# Designing a Minibinder for Pyocin Activator Protein PrtN

The target was the pyocin activator protein PrtN.

Target sequence: MTTLPATLEQLRRRYDRPCLPLDEVRAEWLPHINSEEHLLKQIRLGRIRLRYTRLHSRKGIPVVYLDDLARWLLSRNPSNTQPAGHLPAFNSNGDTAP

Starting binder sequence: PSIYAILIRDQEELFRSAAADPEGPYAVHAYELARRYIERKRRMAEEAEGEEAEAGRRLLRIYREGYRFLRPYAERQLRRAAAQ

The two are predicted to dock like this:
Amino acid sequence: MTTLPATLEQLRRRYDRPCLPLDEVRAEWLPHINSEEHLLKQIRLGRIRLRYTRLHSRKGIPVVYLDDLARWLLSRNPSNTQPAGHLPAFNSNGDTAP
Amino acid sequence: PSIYAILIRDQEELFRSAAADPEGPYAVHAYELARRYIERKRRMAEEAEGEEAEAGRRLLRIYREGYRFLRPYAERQLRRAAAQ
């Protein structure tokens, strides 16, 4: 699982859909962020580089396609893992550099 | 590493960092995170199969241990905040 195709295949096995609601991604992969609204703010500020799409219209729910999720997971890549000296700021109000 | 290895690593680090500064405000956040999501990890451990279930069992242990360790520190901080 050190490559994009391998990571994507595993995500497809876990999730049998092409995309997930952003709040589902938050709850599982970014649980330190307390709400979808907070996650959207962090993404808009560039603090979390997770691509999302609104289905159907600008009023649609934000979703994350599995290939975008895989890319984001690899940008946090364990083969480049450094000892984490800090956590994201409390509730992600602070700097969460990629 | 598999997606489950990434998930486990990230959440071990979350609780390790909270435990390294249990008097800080992040300990309260991590405690409440554990309280909120332990049930989801229990379901993952008990309802999934194979590697996913193994990851669920590992994550459940991480969350339970983090919750138990952080609880006295988090409760003290919450009591102090309420007394202000």
């Amino acid at each position: 699982m050190t490559t994009l195709p391998a990571t994507l295949e595993q995500l497809r096995r876990r999730y049998d859909r092409p995309c997930l609601p952003l709040d589902e991604v938050r709850a599982e992969w970014l649980p330190h962020i307390n709400s979808e609204e907070h996650l959207l703010k962090q993404i808009r500020l560039g603090r979390i580089r997770l691509r999302y799409t609104r289905l159907h219209s600008r009023k649609g729910i934000p979703v994350v396609y599995l290939d975008d999720l895989a890319r984001w997971l690899l940008s946090r890549n364990p083969s480049n893992t450094q000892p984490a000296g800090h956590l994201p700021a409390f509730n992600s109000n602070g700097d969460t550099a990629p | 590493p598999s997606i489950y290895a990434i998930l486990i690593r990230d959440q071990e680090e979350l609780f390790r960092s909270a435990a390294a500064d249990p008097e800080g405000p992040y300990a309260v956040h991590a405690y409440e995170l554990a309280r909120r999501y332990i049930e989801r990890k229990r379901r993952m451990a008990e309802e999934a199969e194979g590697e996913e279930a193994e990851a669920g069992r590992r994550l459940l242990r991480i969350y339970r241990e983090g919750y138990r360790f952080l609880r006295p520190y988090a409760e003290r901080q919450l009591r102090r905040a309420a007394a202000q």

Every structure and binding outcome below was predicted from a modeled interface, not measured.

## 1. Candidate H29F

Binder H29, in helix 2, rested against target H32 and hydrogen-bonded to its backbone. Our model suggested that H29F hindered recognition of the target, so the starting design remained the running best. The phenylalanine could not be placed reliably, but its inability to form that hydrogen bond may explain the loss.

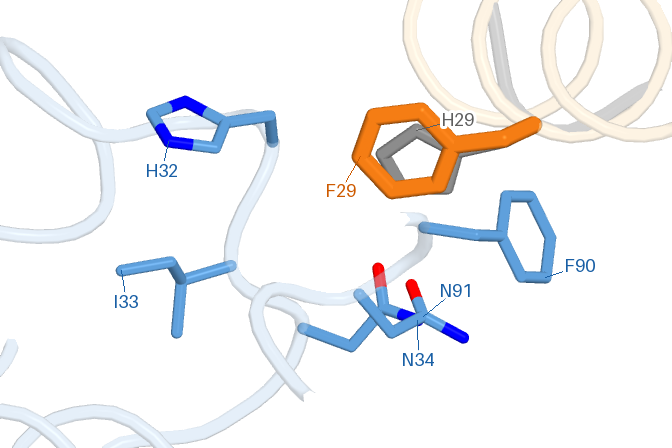
H29F laid onto the earlier pose near target H32 and N34, with the old side chain gray, the new one orange and target residues blue. These views use one predicted model apiece and draw its polar contacts as dashes; the text counts only contacts that most of the models share.

## 2. Candidate L7R

Binder L7, in helix 1, lay against target E28 and W29. For this binder, L7R was predicted to hinder binding severely. No trustworthy arrangement emerged, though a charged side chain was probably a poor substitute for leucine beside the tryptophan ring.

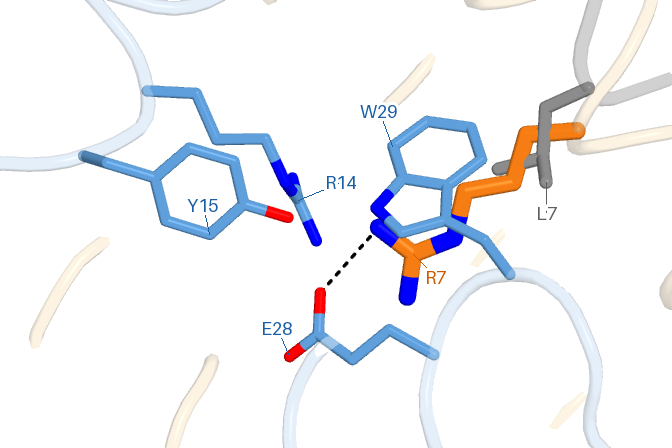
L7R beside target R14, Y15, E28 and W29.

## 3. Candidate L14F

In helix 1, binder L14 only grazed target H32 and L87. With L14F on the binder, predicted binding rose sharply, and this candidate became the running best.

F14 packed against target P31 and H32, suggesting that the larger aromatic side chain reached rings that leucine could not cover. The binder also shifted, gaining a hydrogen bond from its Q11 to the backbone of target A27, while its H29 let go of target H32.

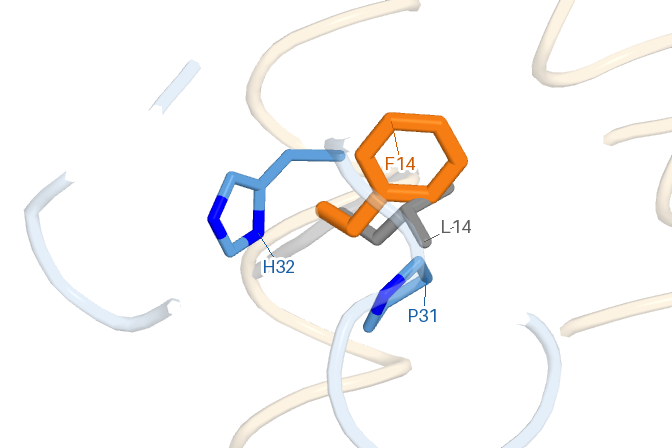
L14F near target P31 and H32, with the old binder laid onto the new pose.

## 4. Candidate Y26E

Binder Y26, in helix 2, made only glancing contact with target H32. Were the binder to take on Y26E, the expected result would be a large loss of binding. E26 found no lasting partner, and in the shifted pose binder I3 and Y4 left target R14. The tyrosine's scant contact did not explain so large an effect.

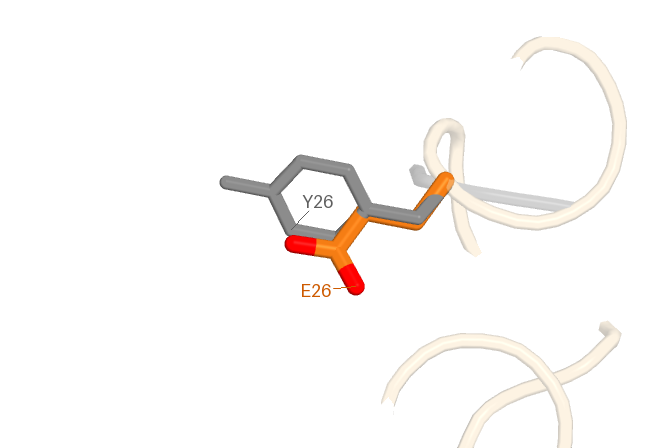
Y26E, with the old binder laid onto the new pose and no target residue close enough to draw.

## 5. Candidate I6P

Binder I6, early in helix 1, touched target W29. Per the model, I6P enhanced recognition of the target, and the swap joined L14F in the running best.

P6 rested on target R76. The binder repositioned, bringing its P1 against target N77 and S79, while its I3 traded target L11 and R14 for T7. Proline is often tolerated in a helix's first turn, and its compact, rigid ring may have favored this new seating.

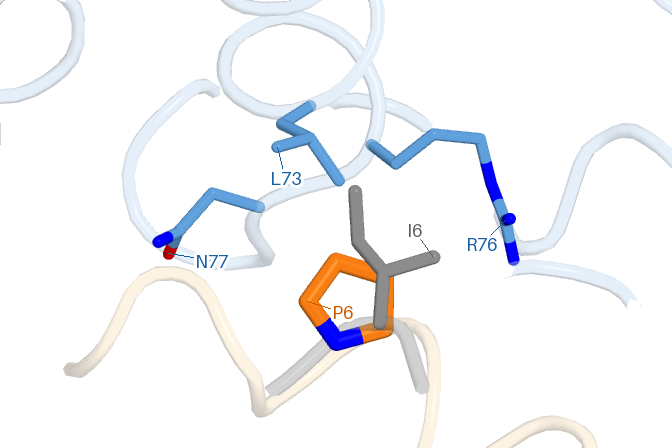
I6P near target L73, R76 and N77, with the old binder laid onto the new pose.

## 6. Candidate E51D

Binder E51, in helix 3, hydrogen-bonded to target Q10. Our model suggested that E51D had little effect on recognition, and the swap was not kept. The shorter aspartate scarcely reached target Q10, implying that this bond contributed little.

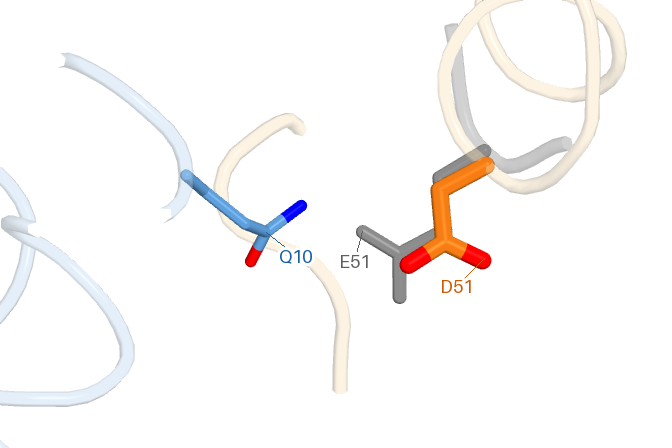
E51D beside target Q10.

## 7. Candidate Q11F

Binder Q11, in helix 1, lay against target P31 and hydrogen-bonded to target H32. For this binder, Q11F greatly hindered predicted binding. F11 still touched the proline but could not make the bond, and the pose moved, taking binder I3 off target Q10 and W29. The site apparently needed a polar group as well as packing.

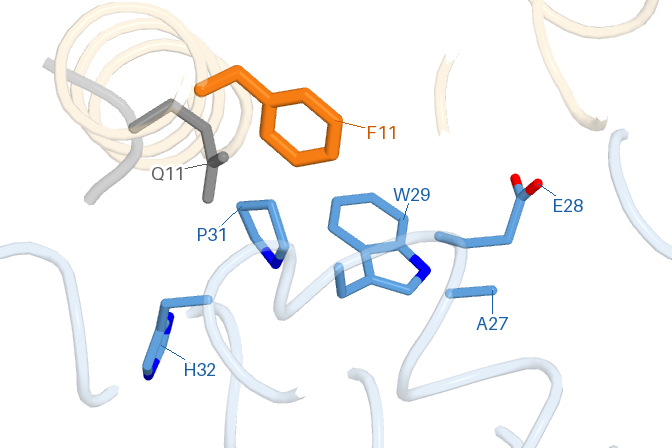
Q11F near target W29, P31 and H32.

## 8. Candidate P1Q and P6F

Binder P1, at the N-terminus, touched target N77 and S79 and hydrogen-bonded through its backbone to target T2; binder P6 met target R76. With P1Q and P6F on the binder, computed binding fell far below the running best.

Q1 kept only the backbone bond, while F6 spread across target W29, W72, L73 and R76. The pose shifted, and binder Y37 lost its bond to the backbone of target A27. The bulky ring may have displaced the binder, but this pair could not separate the two swaps.

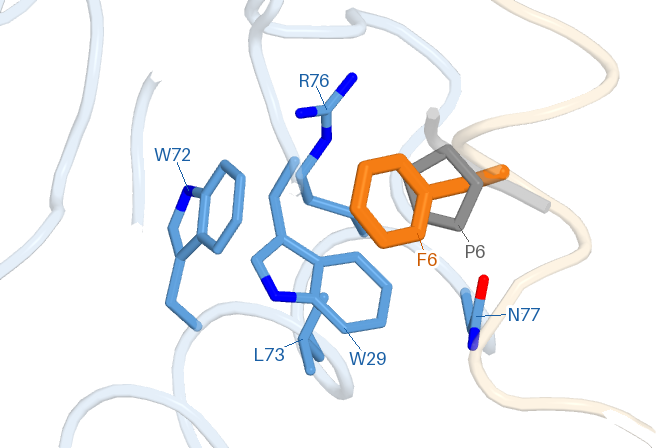
P6F among target W29, W72, L73 and R76.

## 9. Candidate D10E

Binder D10, in helix 1, formed a salt bridge with target R76 and touched target H32. Were the binder to adopt D10E, the predicted result would be a loss of binding. E10 kept both interactions, but binder F14 lost target F90 and binder P1 lost target S79. Accommodating the extra methylene may have disturbed packing elsewhere.

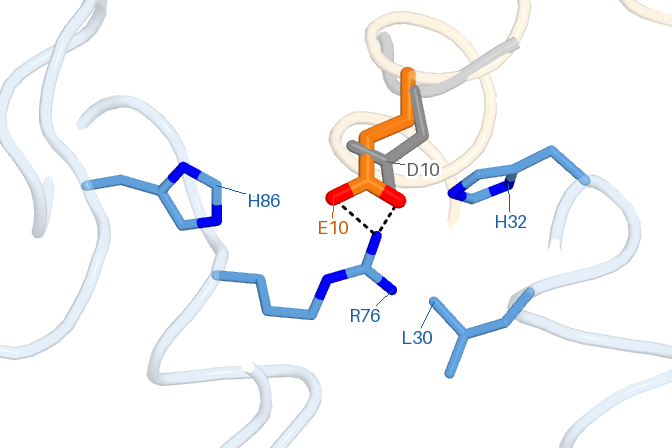
D10E near target L30, H32, R76 and H86.

## 10. Candidate I3V and E51K

Binder I3, in the opening loop, nestled against target T7, Q10 and W29, while binder E51 bonded to target Q10. Per the model, I3V with E51K strongly impaired recognition. In a shifted pose, V3 reached only target Q10, and K51 had no stable contact. Reduced hydrophobic packing, the charge reversal or both could have been responsible.

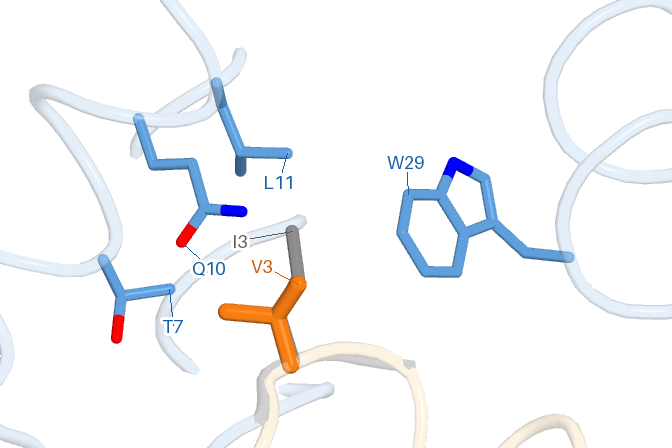
I3V beside target T7, Q10, L11 and W29.

## 11. Candidate F14L and L33E

Binder F14 contacted target H32 and F90, and binder L33, in helix 2, covered target P31 and H32. Our model suggested that F14L with L33E greatly hindered recognition. L14 retained only target H32, while E33 formed a salt bridge with target R26 as the binder moved. The new charge pair apparently could not repay the nonpolar packing lost across both positions.

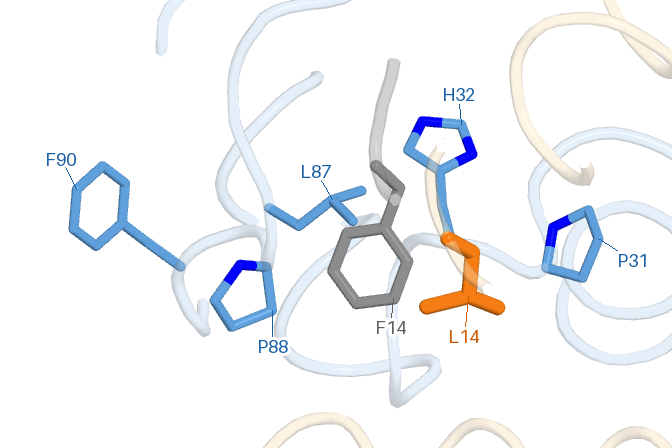
F14L near target P31, H32, L87 and F90.

## 12. Candidate Y63L

Binder Y63, in helix 3, just brushed target P31. For this binder, Y63L was predicted to hinder binding. L63 made no persistent contact with the target, and so small a change at the interface left the decline largely unexplained.

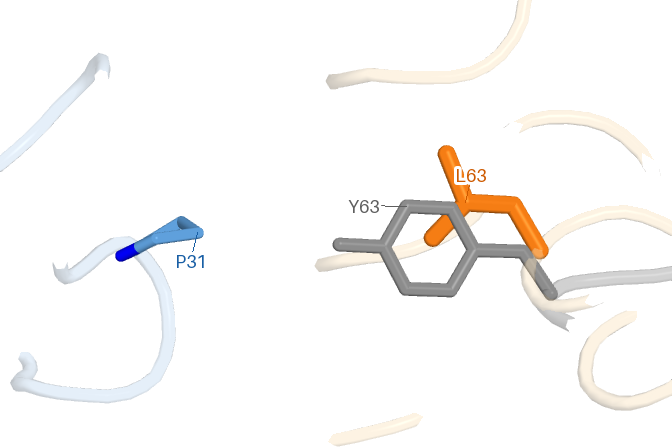
Y63L beside target P31.

## 13. Candidate P6F and H29R

Binder P6 rested on target R76, while binder H29 hydrogen-bonded to target N34 and the backbone of target H32. With P6F and H29R on the binder, modeled binding dropped steeply against the running best.

F6 again met target W29, W72, L73 and R76, and binder P1 left target N77 and S79. R29 preserved the backbone bond but lost target N34. Disruption at either site might have contributed.

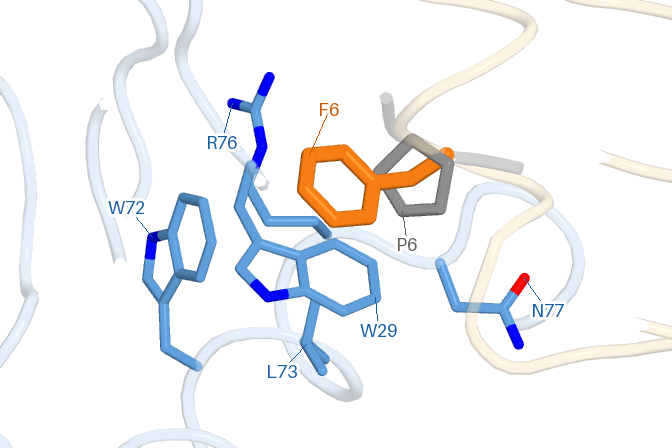
P6F near target W29, W72, L73, R76 and N77.

## 14. Candidate L33K

Binder L33 lay over target P31 and H32. Were the binder to take on L33K, weaker binding would be expected. In a shifted pose, K33 touched target H32 and bonded to the backbone of target P31, but sat close to target R26. Repulsion between the positive charges, together with lost nonpolar packing, probably outweighed the new bond.

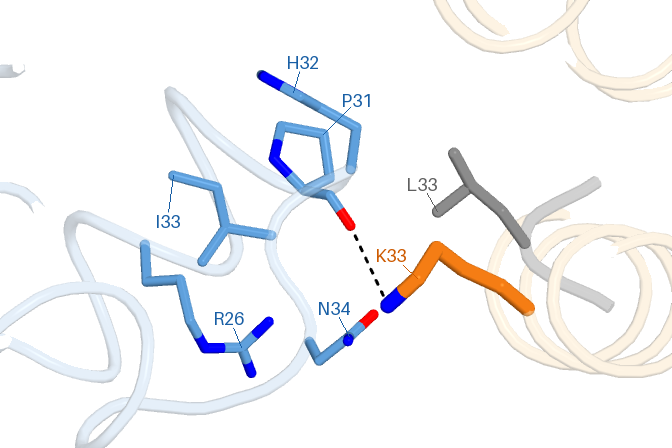
L33K near target R26, P31 and H32.

## 15. Candidate L7R and E51K

Binder L7 now packed against target W29 and P31, and binder E51 bonded to target Q10. Per the model, L7R with E51K severely impaired recognition. R7 exchanged the packing for a hydrogen bond to the backbone of target E28, and K51 found no regular partner. The result agreed with that for L7R alone, although the lysine's share remained unknown.

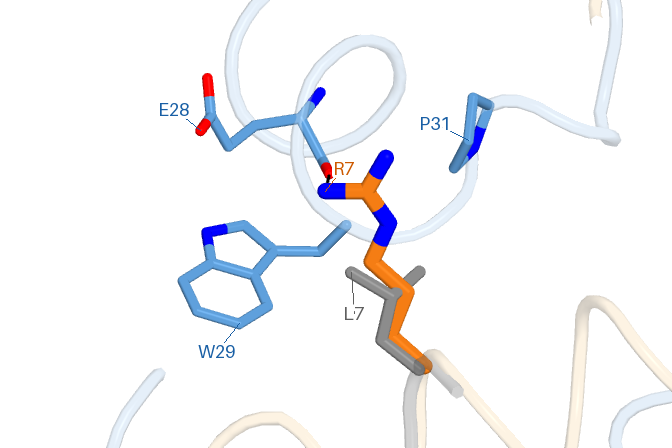
L7R beside target E28, W29 and P31.

## 16. Candidate L33A

L33A trimmed the binder leucine covering target P31 and H32 to a methyl group. Our model suggested that the swap hindered recognition. A33 only skimmed target P31 and N34, and the shifted binder gained a salt bridge from its K41 to target E28. Since both alanine and lysine fell short, this position seemed to favor nonpolar bulk.

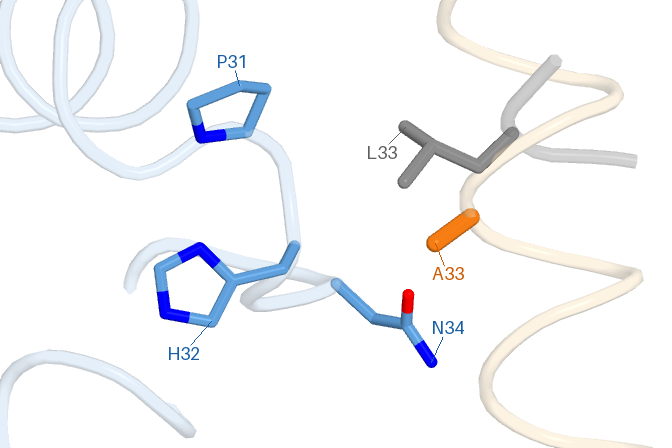
L33A near target P31, H32 and N34.

## 17. Candidate P1Q and K41Y

Binder P1 contacted target T2, N77 and S79, whereas binder K41, in helix 2, had no consistent target partner. For this binder, P1Q with K41Y helped predicted binding, and both swaps entered the running best.

Q1 retained just the backbone bond to target T2, and Y41 lightly touched target P31. These sparse contacts did not explain the gain, and neither swap was tested alone.

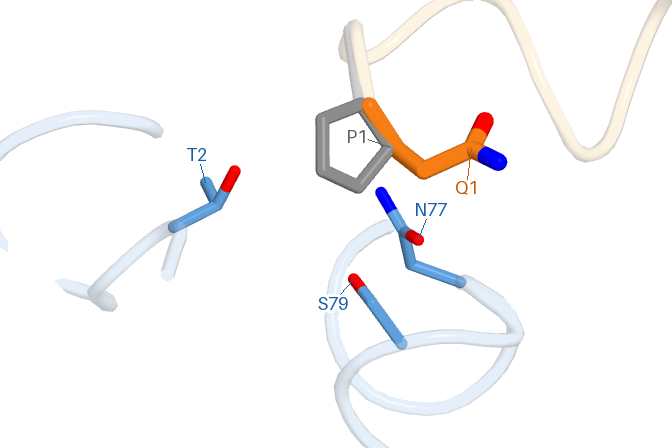
P1Q near target T2, N77 and S79.

## 18. Candidate R40M

Binder R40, in helix 2, sat at the fringe of target A27 and E28. With R40M on the binder, predicted binding fell relative to the running best. M40 held no contact with the target, and removing the positive charge may have cost a loose attraction to target E28.

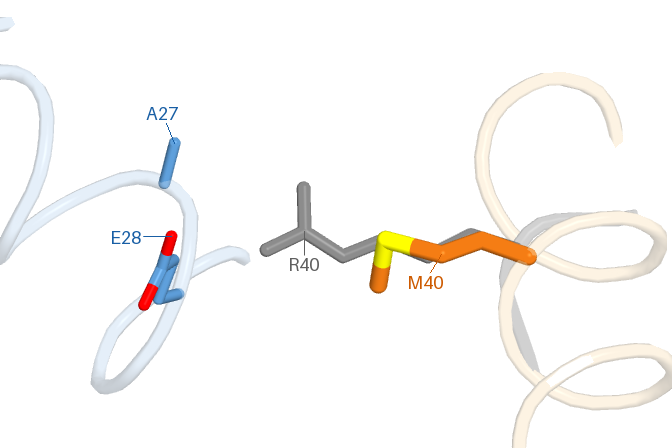
R40M beside target A27 and E28.

## 19. Candidate P6F

Binder P6 still leaned on target R76. Were the binder to take on P6F alone, the modeled result would be a loss of binding. F6 contacted target W29, W72, L73 and R76, but binder R9 lost its hydrogen bond to the backbone of target R76. Despite touching less, compact proline apparently seated this end of the helix better than phenylalanine or isoleucine.

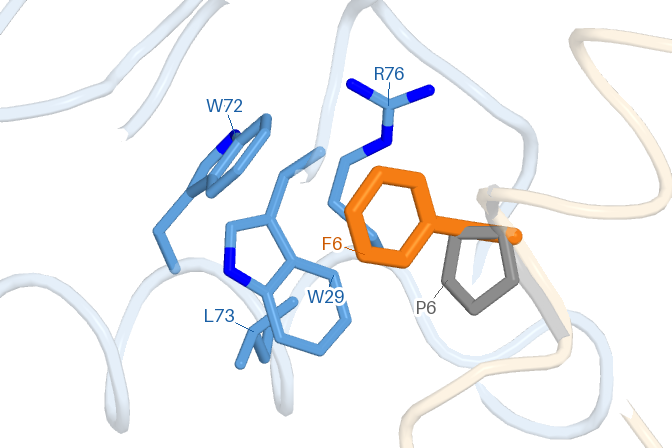
P6F among target W29, W72, L73 and R76, with the old binder laid onto the new pose.

## The resulting design

Candidate 17 was the overall best, carrying P1Q, I6P, L14F and K41Y. It was predicted to bind far better than the starting design, with a confidently modeled interface.

Final binder sequence: QSIYAPLIRDQEEFFRSAAADPEGPYAVHAYELARRYIERYRRMAEEAEGEEAEAGRRLLRIYREGYRFLRPYAERQLRRAAAQ

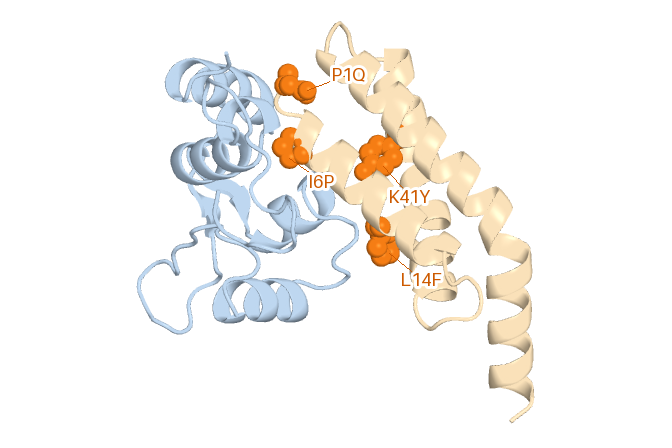
The final complex, with the target pale blue, the binder pale orange and side chains differing from the start shown as orange spheres.

## What PrtN wants from a binder

The predictions favored a binder that surrounded target P31 and H32 with an aromatic ring at position 14, a sizeable nonpolar side chain at 33, and hydrogen-bonding glutamine and histidine at 11 and 29. Hydrophobic binder I3 and L7 covered target W29, while proline at 6 and a short acid at 10 suited target R76. Binder Y4 and E52 engaged target R14, and binder Y37 bonded to the backbone of target A27, though these three were never varied. Binder Q1 and Y41 were favored as a pair.

The predictions disfavored arginine at binder position 7, phenylalanine at 6, 11 or 29, a longer acid at 10, and a charged or tiny residue at 33. They also favored keeping binder Y26, R40 and Y63, even though these residues hardly met the target.